Q: The target is Sjogren's syndrome/scleroderma autoantigen 1 from the TACK group, possibly just one domain of it: MHKEDDNETIKRMANLLRQGATLTDISCPACASPLFRLEDQTLWCEKDKKKVVVIKNEKGEKEICNQKYNKIERTLLSKVEKLQIRIEETENVDEIQKLSSALSEVLNTLEKVKKMKS
The starting binder is an antibody Fv: VH: QVQLQESGPGLVKPSETLSVTCTVSGGSIRNSINLWGWIRQPPGKGLEWIGSIYLRELTYYNPSLKSRVTISVDTSKNQFSLKLSSVTAADTAVYYCARSKYDDGPDDEIVVTNAFAHWGQGTLVTVSS VL: DIQMTQSPSTLSASVGDSVTITCRASQSISDYLAWYQQKPGKAPKLLIYKASSLQSGVPSRFSGSGSGTEFTLTISSLQPDDFATYYCQQVYDNPQTFGQGTKLEIK

Backbone model:
Amino acid sequence: MHKEDDNETIKRMANLLRQGATLTDISCPACASPLFRLEDQTLWCEKDKKKVVVIKNEKGEKEICNQKYNKIERTLLSKVEKLQIRIEETENVDEIQKLSSALSEVLNTLEKVKKMKS
Amino acid sequence: QVQLQESGPGLVKPSETLSVTCTVSGGSIRNSINLWGWIRQPPGKGLEWIGSIYLRELTYYNPSLKSRVTISVDTSKNQFSLKLSSVTAADTAVYYCARSKYDDGPDDEIVVTNAFAHWGQGTLVTVSS
Amino acid sequence: DIQMTQSPSTLSASVGDSVTITCRASQSISDYLAWYQQKPGKAPKLLIYKASSLQSGVPSRFSGSGSGTEFTLTISSLQPDDFATYYCQQVYDNPQTFGQGTKLEIK
Repeated sequence: MHKEDDNETIKRMANLLRQGATLTDISCPACASPLFRLEDQTLWCEKDKKKVVVIKNEKGEKEICNQKYNKIERTLLSKVEKLQIRIEETENVDEIQKLSSALSEVLNTLEKVKKMKS
Repeated sequence: QVQLQESGPGLVKPSETLSVTCTVSGGSIRNSINLWGWIRQPPGKGLEWIGSIYLRELTYYNPSLKSRVTISVDTSKNQFSLKLSSVTAADTAVYYCARSKYDDGPDDEIVVTNAFAHWGQGTLVTVSS
Repeated sequence: DIQMTQSPSTLSASVGDSVTITCRASQSISDYLAWYQQKPGKAPKLLIYKASSLQSGVPSRFSGSGSGTEFTLTISSLQPDDFATYYCQQVYDNPQTFGQGTKLEIK
């Protein structure tokens, strides 16, 4: 499996967080990737590039679910933000590789933590 | 490939609490955005929606049963359960668990709907009078 | 509560016939209607969702139509396997409600 494709997906997810999206503990029903809550409250699957909507039995209205984070999840999200900022600030290729690897580890740990809570 | 299987007591005395558990395999409740529902059918009669649970904690109950019904999830066992209190002979039925369908929508959407595409085989619970 | 009324309650037909089952809602439900087939001792099986969309694995001789308050399920060229009870369900508003069922019997 090609590591750069995973790395680019992780970078796009980190950019969503920087733009104000929040990570949810909901999985995309199609691909199982974590869903993000955007600023307009929609659920977004970055891997499929699709909104995820639920038709609630209240006259066909769509529903946006609310999410909660625990302390470890908030800590990991803070590290993602800091790493993303450092990646933007440097042009050194070696440092970019190190920071991207660290970011990938934090995002993988976050995914594992979210799976363990279920 | 998702499979659901109910397990229940078979026989419950009047005024007691009926409890049925649905075990899910081939898929996970933990992070699911689908609705997980309970539907019952008295012998020889039609179908009645009891309630559904969504995101492990958001519940919707049939108002006719709301004061007596609780639906909950145990993510560690990949199960969801129905409890119905103060039962009478009218609560004798086959109890089904079910999971909602998702579909690809137009306009870059994935849509979770409330039609039930996956059902358990059902379990009969008899309330003796 | 939205009441769903099916007609007829019982329908007799022969293999090879085409039949239509009607479901009426007490108020508009747009296209938020599902059809299920149920055989004795078995769970219901989803046939149609969104009034006219065929569920995966369901034969094309089953079709659904309608919107608003009037809906039909049509089964063309009946097979022996099609003799069962059929239910409609509105999924527009809580509580979700089913029709009373239509039993399709062999003539």
Where do they meet?

A: The binder's heavy chain (HC) runs its CDR-H3 loop along the target's Lys51–Ile55 stretch, pairing backbone to backbone. CDR-H1 and CDR-H2 reach the target's Asp25–Pro29 loop, while the light chain (LC) meets target Ile55 and Asn57–Gly60. Numbering is sequential along each chain, and residues without HC or LC belong to the target. All structures and binding effects here are predicted, not measured.

Q: Should the HC Asn34→His/Leu58→Pro mutant bind worse than the starting design?

A: No, it should bind better, and it becomes the running best. HC Asn34, in CDR-H1, has no steady contact, whereas histidine packs against Pro29. In CDR-H2, the proline gives up only a faint touch on Glu63, and nearby HC Tyr54 and Tyr60 gain contacts with Lys56 and Glu58, respectively. Ring-against-ring packing on Pro29 plausibly helps, but neither substitution is seen alone.

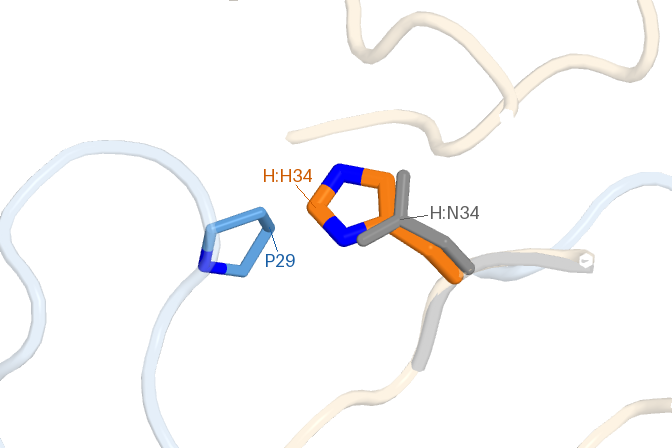
HC Asn34→His beside Pro29, with the old side chain gray, the new one orange and target residues blue. Throughout, dashed lines are the polar contacts of just the one model drawn; the description keeps to bonds found in a majority of the models.

Q: Say whether HC Val112→Tyr hurts or helps binding.

A: It is predicted to hurt badly. This CDR-H3 valine makes backbone hydrogen bonds with Val53 and Ile55 and packs against Val54. The mutant yields no reliable pose, so I can only infer that tyrosine is too bulky for the paired strands.

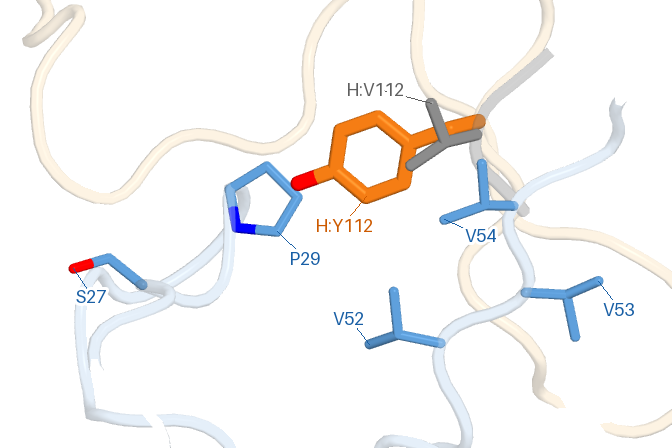
HC Val112→Tyr with Ser27, Pro29, Val52, Val53 and Val54.

Q: Does HC Arg56→Glu strengthen the binder's hold?

A: No, predicted binding weakens. The CDR-H2 arginine forms a salt bridge with Asp25, while glutamate merely grazes Lys68 in a shifted pose. Reversing the charge probably removes a useful anchor.

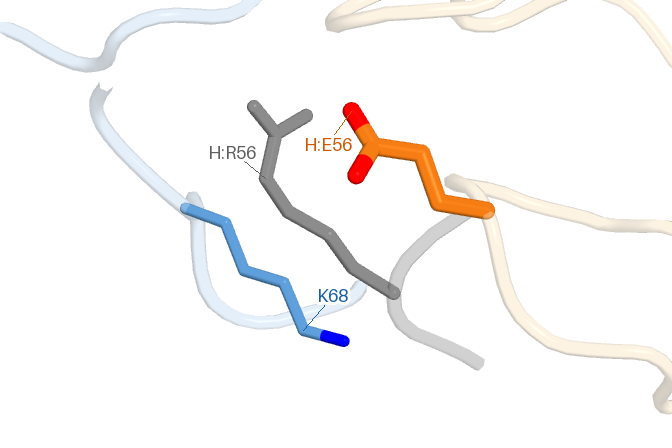
HC Arg56→Glu near Lys68, with the old binder laid onto the new pose.

Q: Is the LC Asp93→Glu mutant a poorer binder than the running best?

A: No, it is predicted to be better, and it is carried forward. The CDR-L3 aspartate packs against Lys59, whereas the longer glutamate only brushes Asn57, Glu58 and Lys59. HC Val111 gains packing on Val53, but other contacts disappear, so the improvement has no clear explanation.

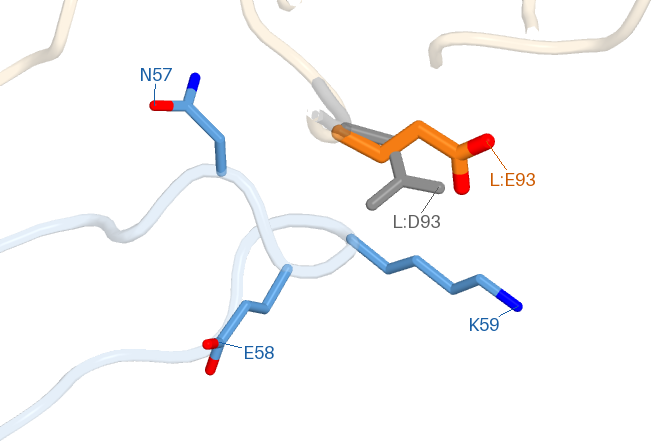
LC Asp93→Glu with Asn57, Glu58 and Lys59, the old binder laid onto the new pose.

Q: Should HC Asn114→Tyr bind worse than the running best?

A: Yes, it is expected to be worse. This CDR-H3 asparagine hydrogen-bonds to Asn57 and the backbone of Ile55. Tyrosine lies only loosely along Val54–Asn57, suggesting that a large ring cannot replace the compact amide's bonds.

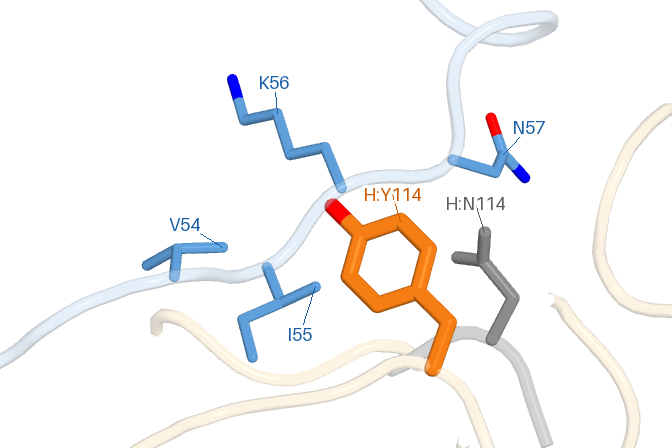
HC Asn114→Tyr with Val54, Ile55, Lys56 and Asn57.

Q: Does HC Ser28→Leu/Arg30→Tyr/Ile33→Met hurt or help?

A: It hurts, by prediction. In CDR-H1, HC position 28 has no steady contact either way, and HC position 30 goes from none to a slight touch on Asp25. Methionine keeps the isoleucine's contact with Ile26 but trades Pro29 and Val54 for Leu35, Leu43 and Val52. Backbone bonds from CDR-L3 to Asn57 also vanish. The flexible methionine may seat the binder differently, though no single substitution can be blamed.

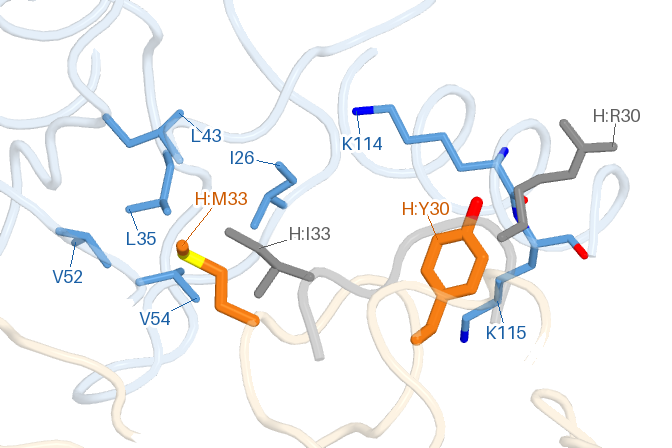
HC Ile33→Met and Arg30→Tyr with Ile26, Leu35, Leu43, Val52, Val54, Lys114 and Lys115.

Q: Does HC Thr113→Ser tighten binding?

A: No, the model has it weakening. Neither side chain steadily touches the target, but CDR-H3 neighbors HC Ile110, Val111 and Asn114 lose packing on Asp48, Val53 and Asn57, respectively. Threonine's methyl group may help shape the loop in this particular design.

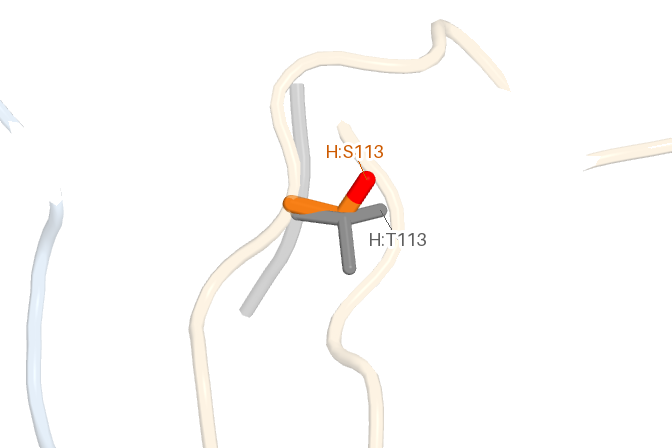
HC Thr113→Ser, with the old binder laid onto the new pose and no target residue close enough to draw.

Q: Is LC Gln96→Leu a poorer binder than the running best?

A: Yes, it is predicted to be poorer. The CDR-L3 glutamine hydrogen-bonds to Asn57 and packs against it. Leucine's side chain cannot hydrogen-bond and makes no lasting contact, while LC Val91 and Asn94 also lose contacts with Asn57. That residue appears to prefer polar surroundings.

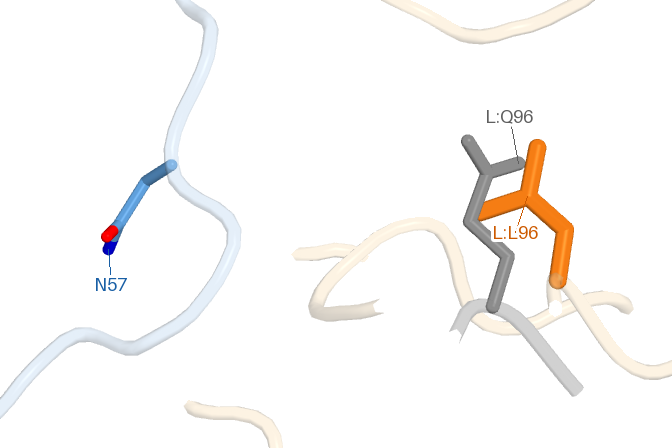
LC Gln96→Leu near Asn57.

Q: Would you expect LC Asn94→Gln to bind worse than the running best?

A: Yes, far worse in the prediction. This CDR-L3 asparagine packs against Asn57 and pairs with its backbone. Glutamine keeps the amide and adds one methylene, yet no trustworthy pose emerges. The fit may be too tight for extra length, though that remains a guess.

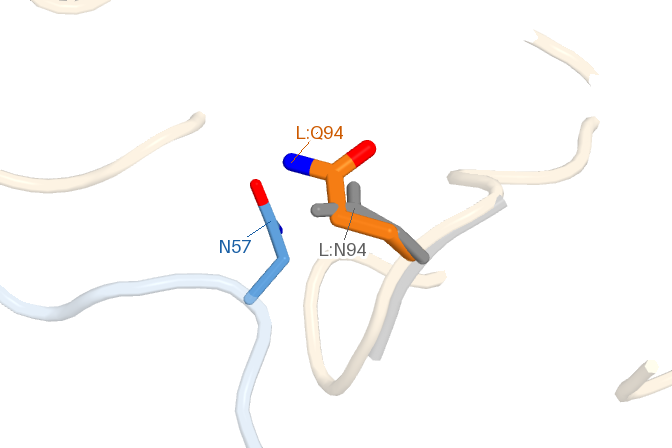
LC Asn94→Gln near Asn57, with the mutant laid onto the earlier design's pose.

Q: Say whether LC Tyr92→Ile hurts or helps.

A: It is computed to hurt. Both residues pack against Lys59 and make backbone bonds with Glu58 and Lys59, so their own contacts do not explain it. Neighboring LC Val91 and Asn94 lose backbone bonds to Asn57, so the branched isoleucine may subtly reshape CDR-L3.

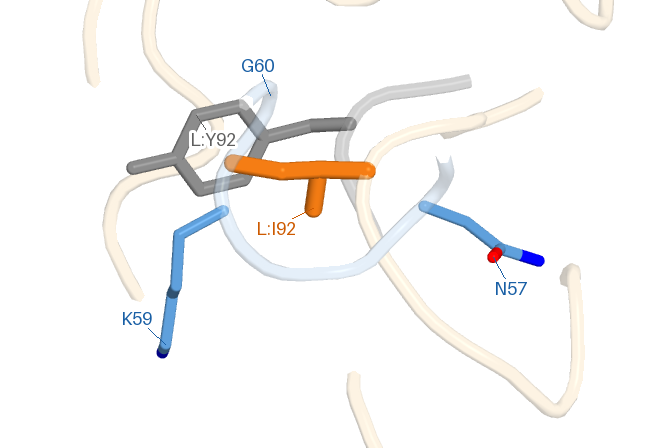
LC Tyr92→Ile with Asn57, Lys59 and Gly60.

Q: Does HC Tyr60→Asp/Asp108→Gly/Thr113→Ser strengthen the hold?

A: Yes, predicted binding strengthens, making this the new running best. HC position 60, in CDR-H2, loses faint contacts with Lys56 and Glu58. In CDR-H3, glycine gives up the aspartate's backbone bond with Lys51 and skims Lys50, while serine just reaches Ile55. LC Lys50 gains packing on Ile55, but several contacts are lost, leaving the cause unclear. Since the serine alone fares worse, the benefit presumably comes from the other substitutions or the combination.

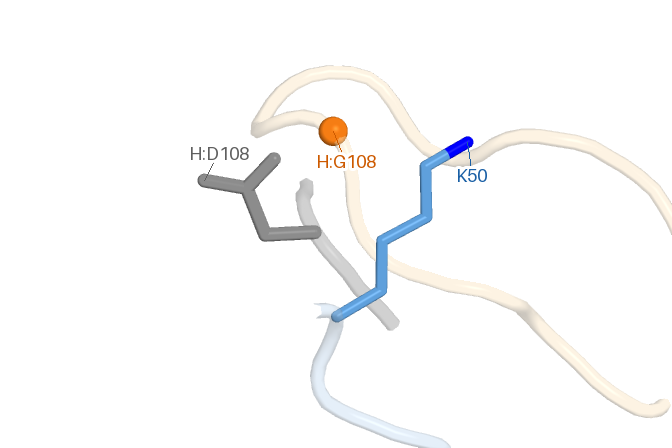
HC Asp108→Gly near Lys50.

Q: Is HC Lys101→Gly a poorer binder than the running best?

A: No, it is modelled as a better one, and it is kept. This CDR-H3 position has no steady target contact before or after, although HC Tyr54 gains packing on Lys56. The effect is probably indirect, perhaps through loop flexibility or less positive charge near a lysine-rich site.

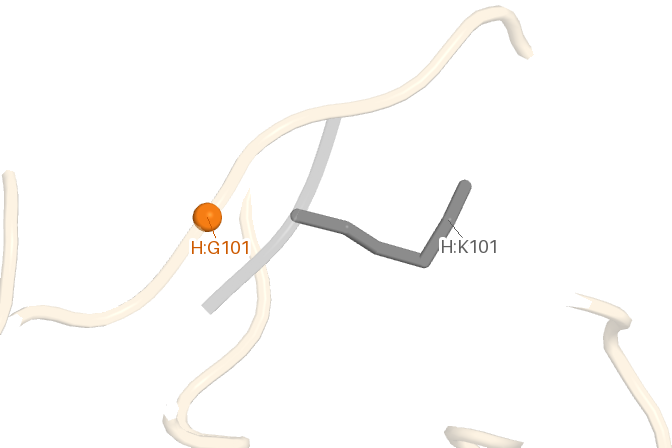
HC Lys101→Gly, with no target residue close enough to draw.

Q: Should LC Lys50→Met bind worse than the running best?

A: No, it should bind about the same, so the lysine stays. Both side chains pack against Ile55 from CDR-L2, which suggests that the long nonpolar stem matters more here than the charge.

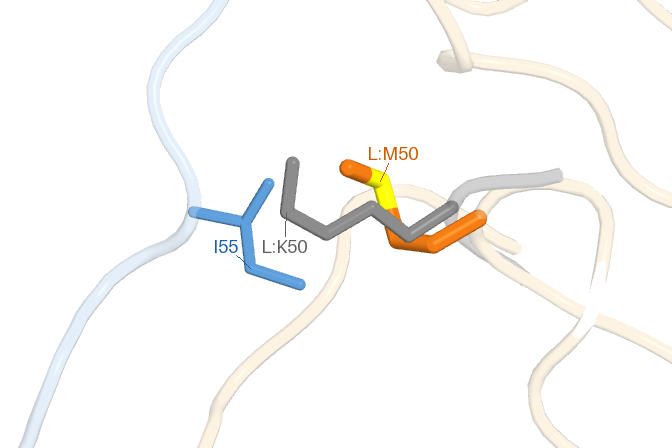
LC Lys50→Met beside Ile55.

Q: Does HC Ile110→Asp/LC Tyr92→Leu hurt or help?

A: The prediction is that it hurts greatly. HC Ile110, in CDR-H3, packs against Pro29, Lys50 and Val52. Aspartate keeps the backbone bonds with Lys51 and Val53 and gains a salt bridge with Lys50, but loses that packing and sits near the like charge of Asp48. LC position 92 goes from grazing Asn57 to grazing Asn57 and Glu58. Putting a charge on a hydrophobic patch is the likelier cause, though the leucine may contribute.

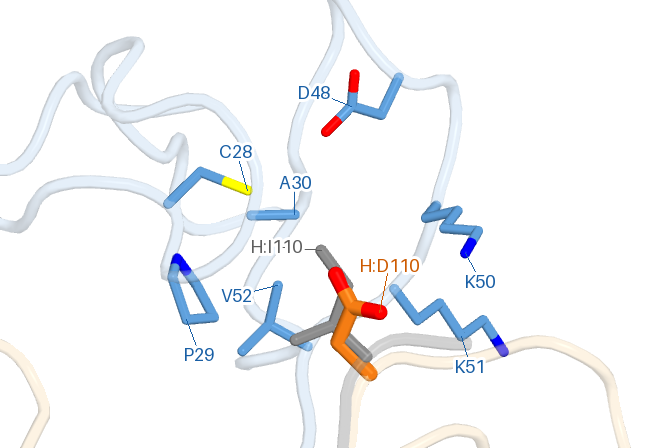
HC Ile110→Asp with Cys28, Pro29, Ala30, Asp48, Lys50, Lys51 and Val52.

Q: Which design is best overall?

A: The one carrying HC Asn34→His/Tyr60→Asp/Leu58→Pro/Lys101→Gly/Asp108→Gly/Thr113→Ser and LC Asp93→Glu. It is predicted to bind far better than the start, with moderate confidence in its interface.
Its sequence is: VH: QVQLQESGPGLVKPSETLSVTCTVSGGSIRNSIHLWGWIRQPPGKGLEWIGSIYLREPTDYNPSLKSRVTISVDTSKNQFSLKLSSVTAADTAVYYCARSGYDDGPDGEIVVSNAFAHWGQGTLVTVSS VL: DIQMTQSPSTLSASVGDSVTITCRASQSISDYLAWYQQKPGKAPKLLIYKASSLQSGVPSRFSGSGSGTEFTLTISSLQPDDFATYYCQQVYENPQTFGQGTKLEIK

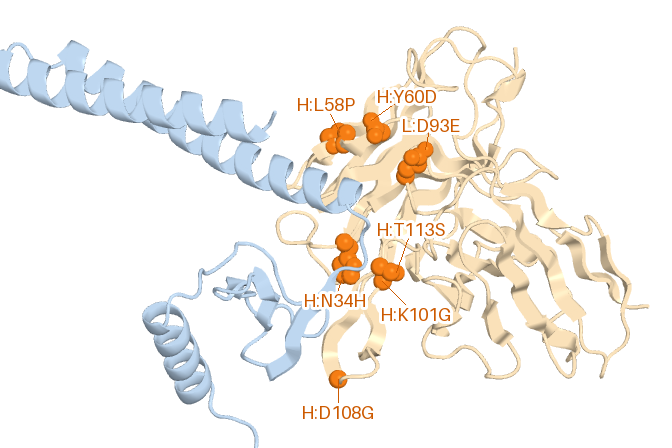
The whole final complex, with the target pale blue, the binder pale orange and side chains that differ from the start as orange spheres.

Q: What does this target want from a binder?

A: The predictions favor a CDR-H3 strand paired with the backbone of Lys51, Val53 and Ile55, with compact hydrophobic side chains at HC positions 110–112. HC Ile33 and Tyr102 add nonpolar cover around Pro29, and LC Tyr32 and the stem of LC Lys50 cover Ile55. At the edges, they favor opposite charges: HC Arg56 for Asp25 and HC Asp104 for Lys50.

They also favor keeping the amides of HC Asn114, LC Asn94 and LC Gln96, along with LC Tyr92, although their contacts with Asn57–Lys59 fade in the final model. They disfavor bulky rings at HC positions 112 and 114, a longer side chain at LC position 94, and negative charge at HC position 56 and probably HC position 110.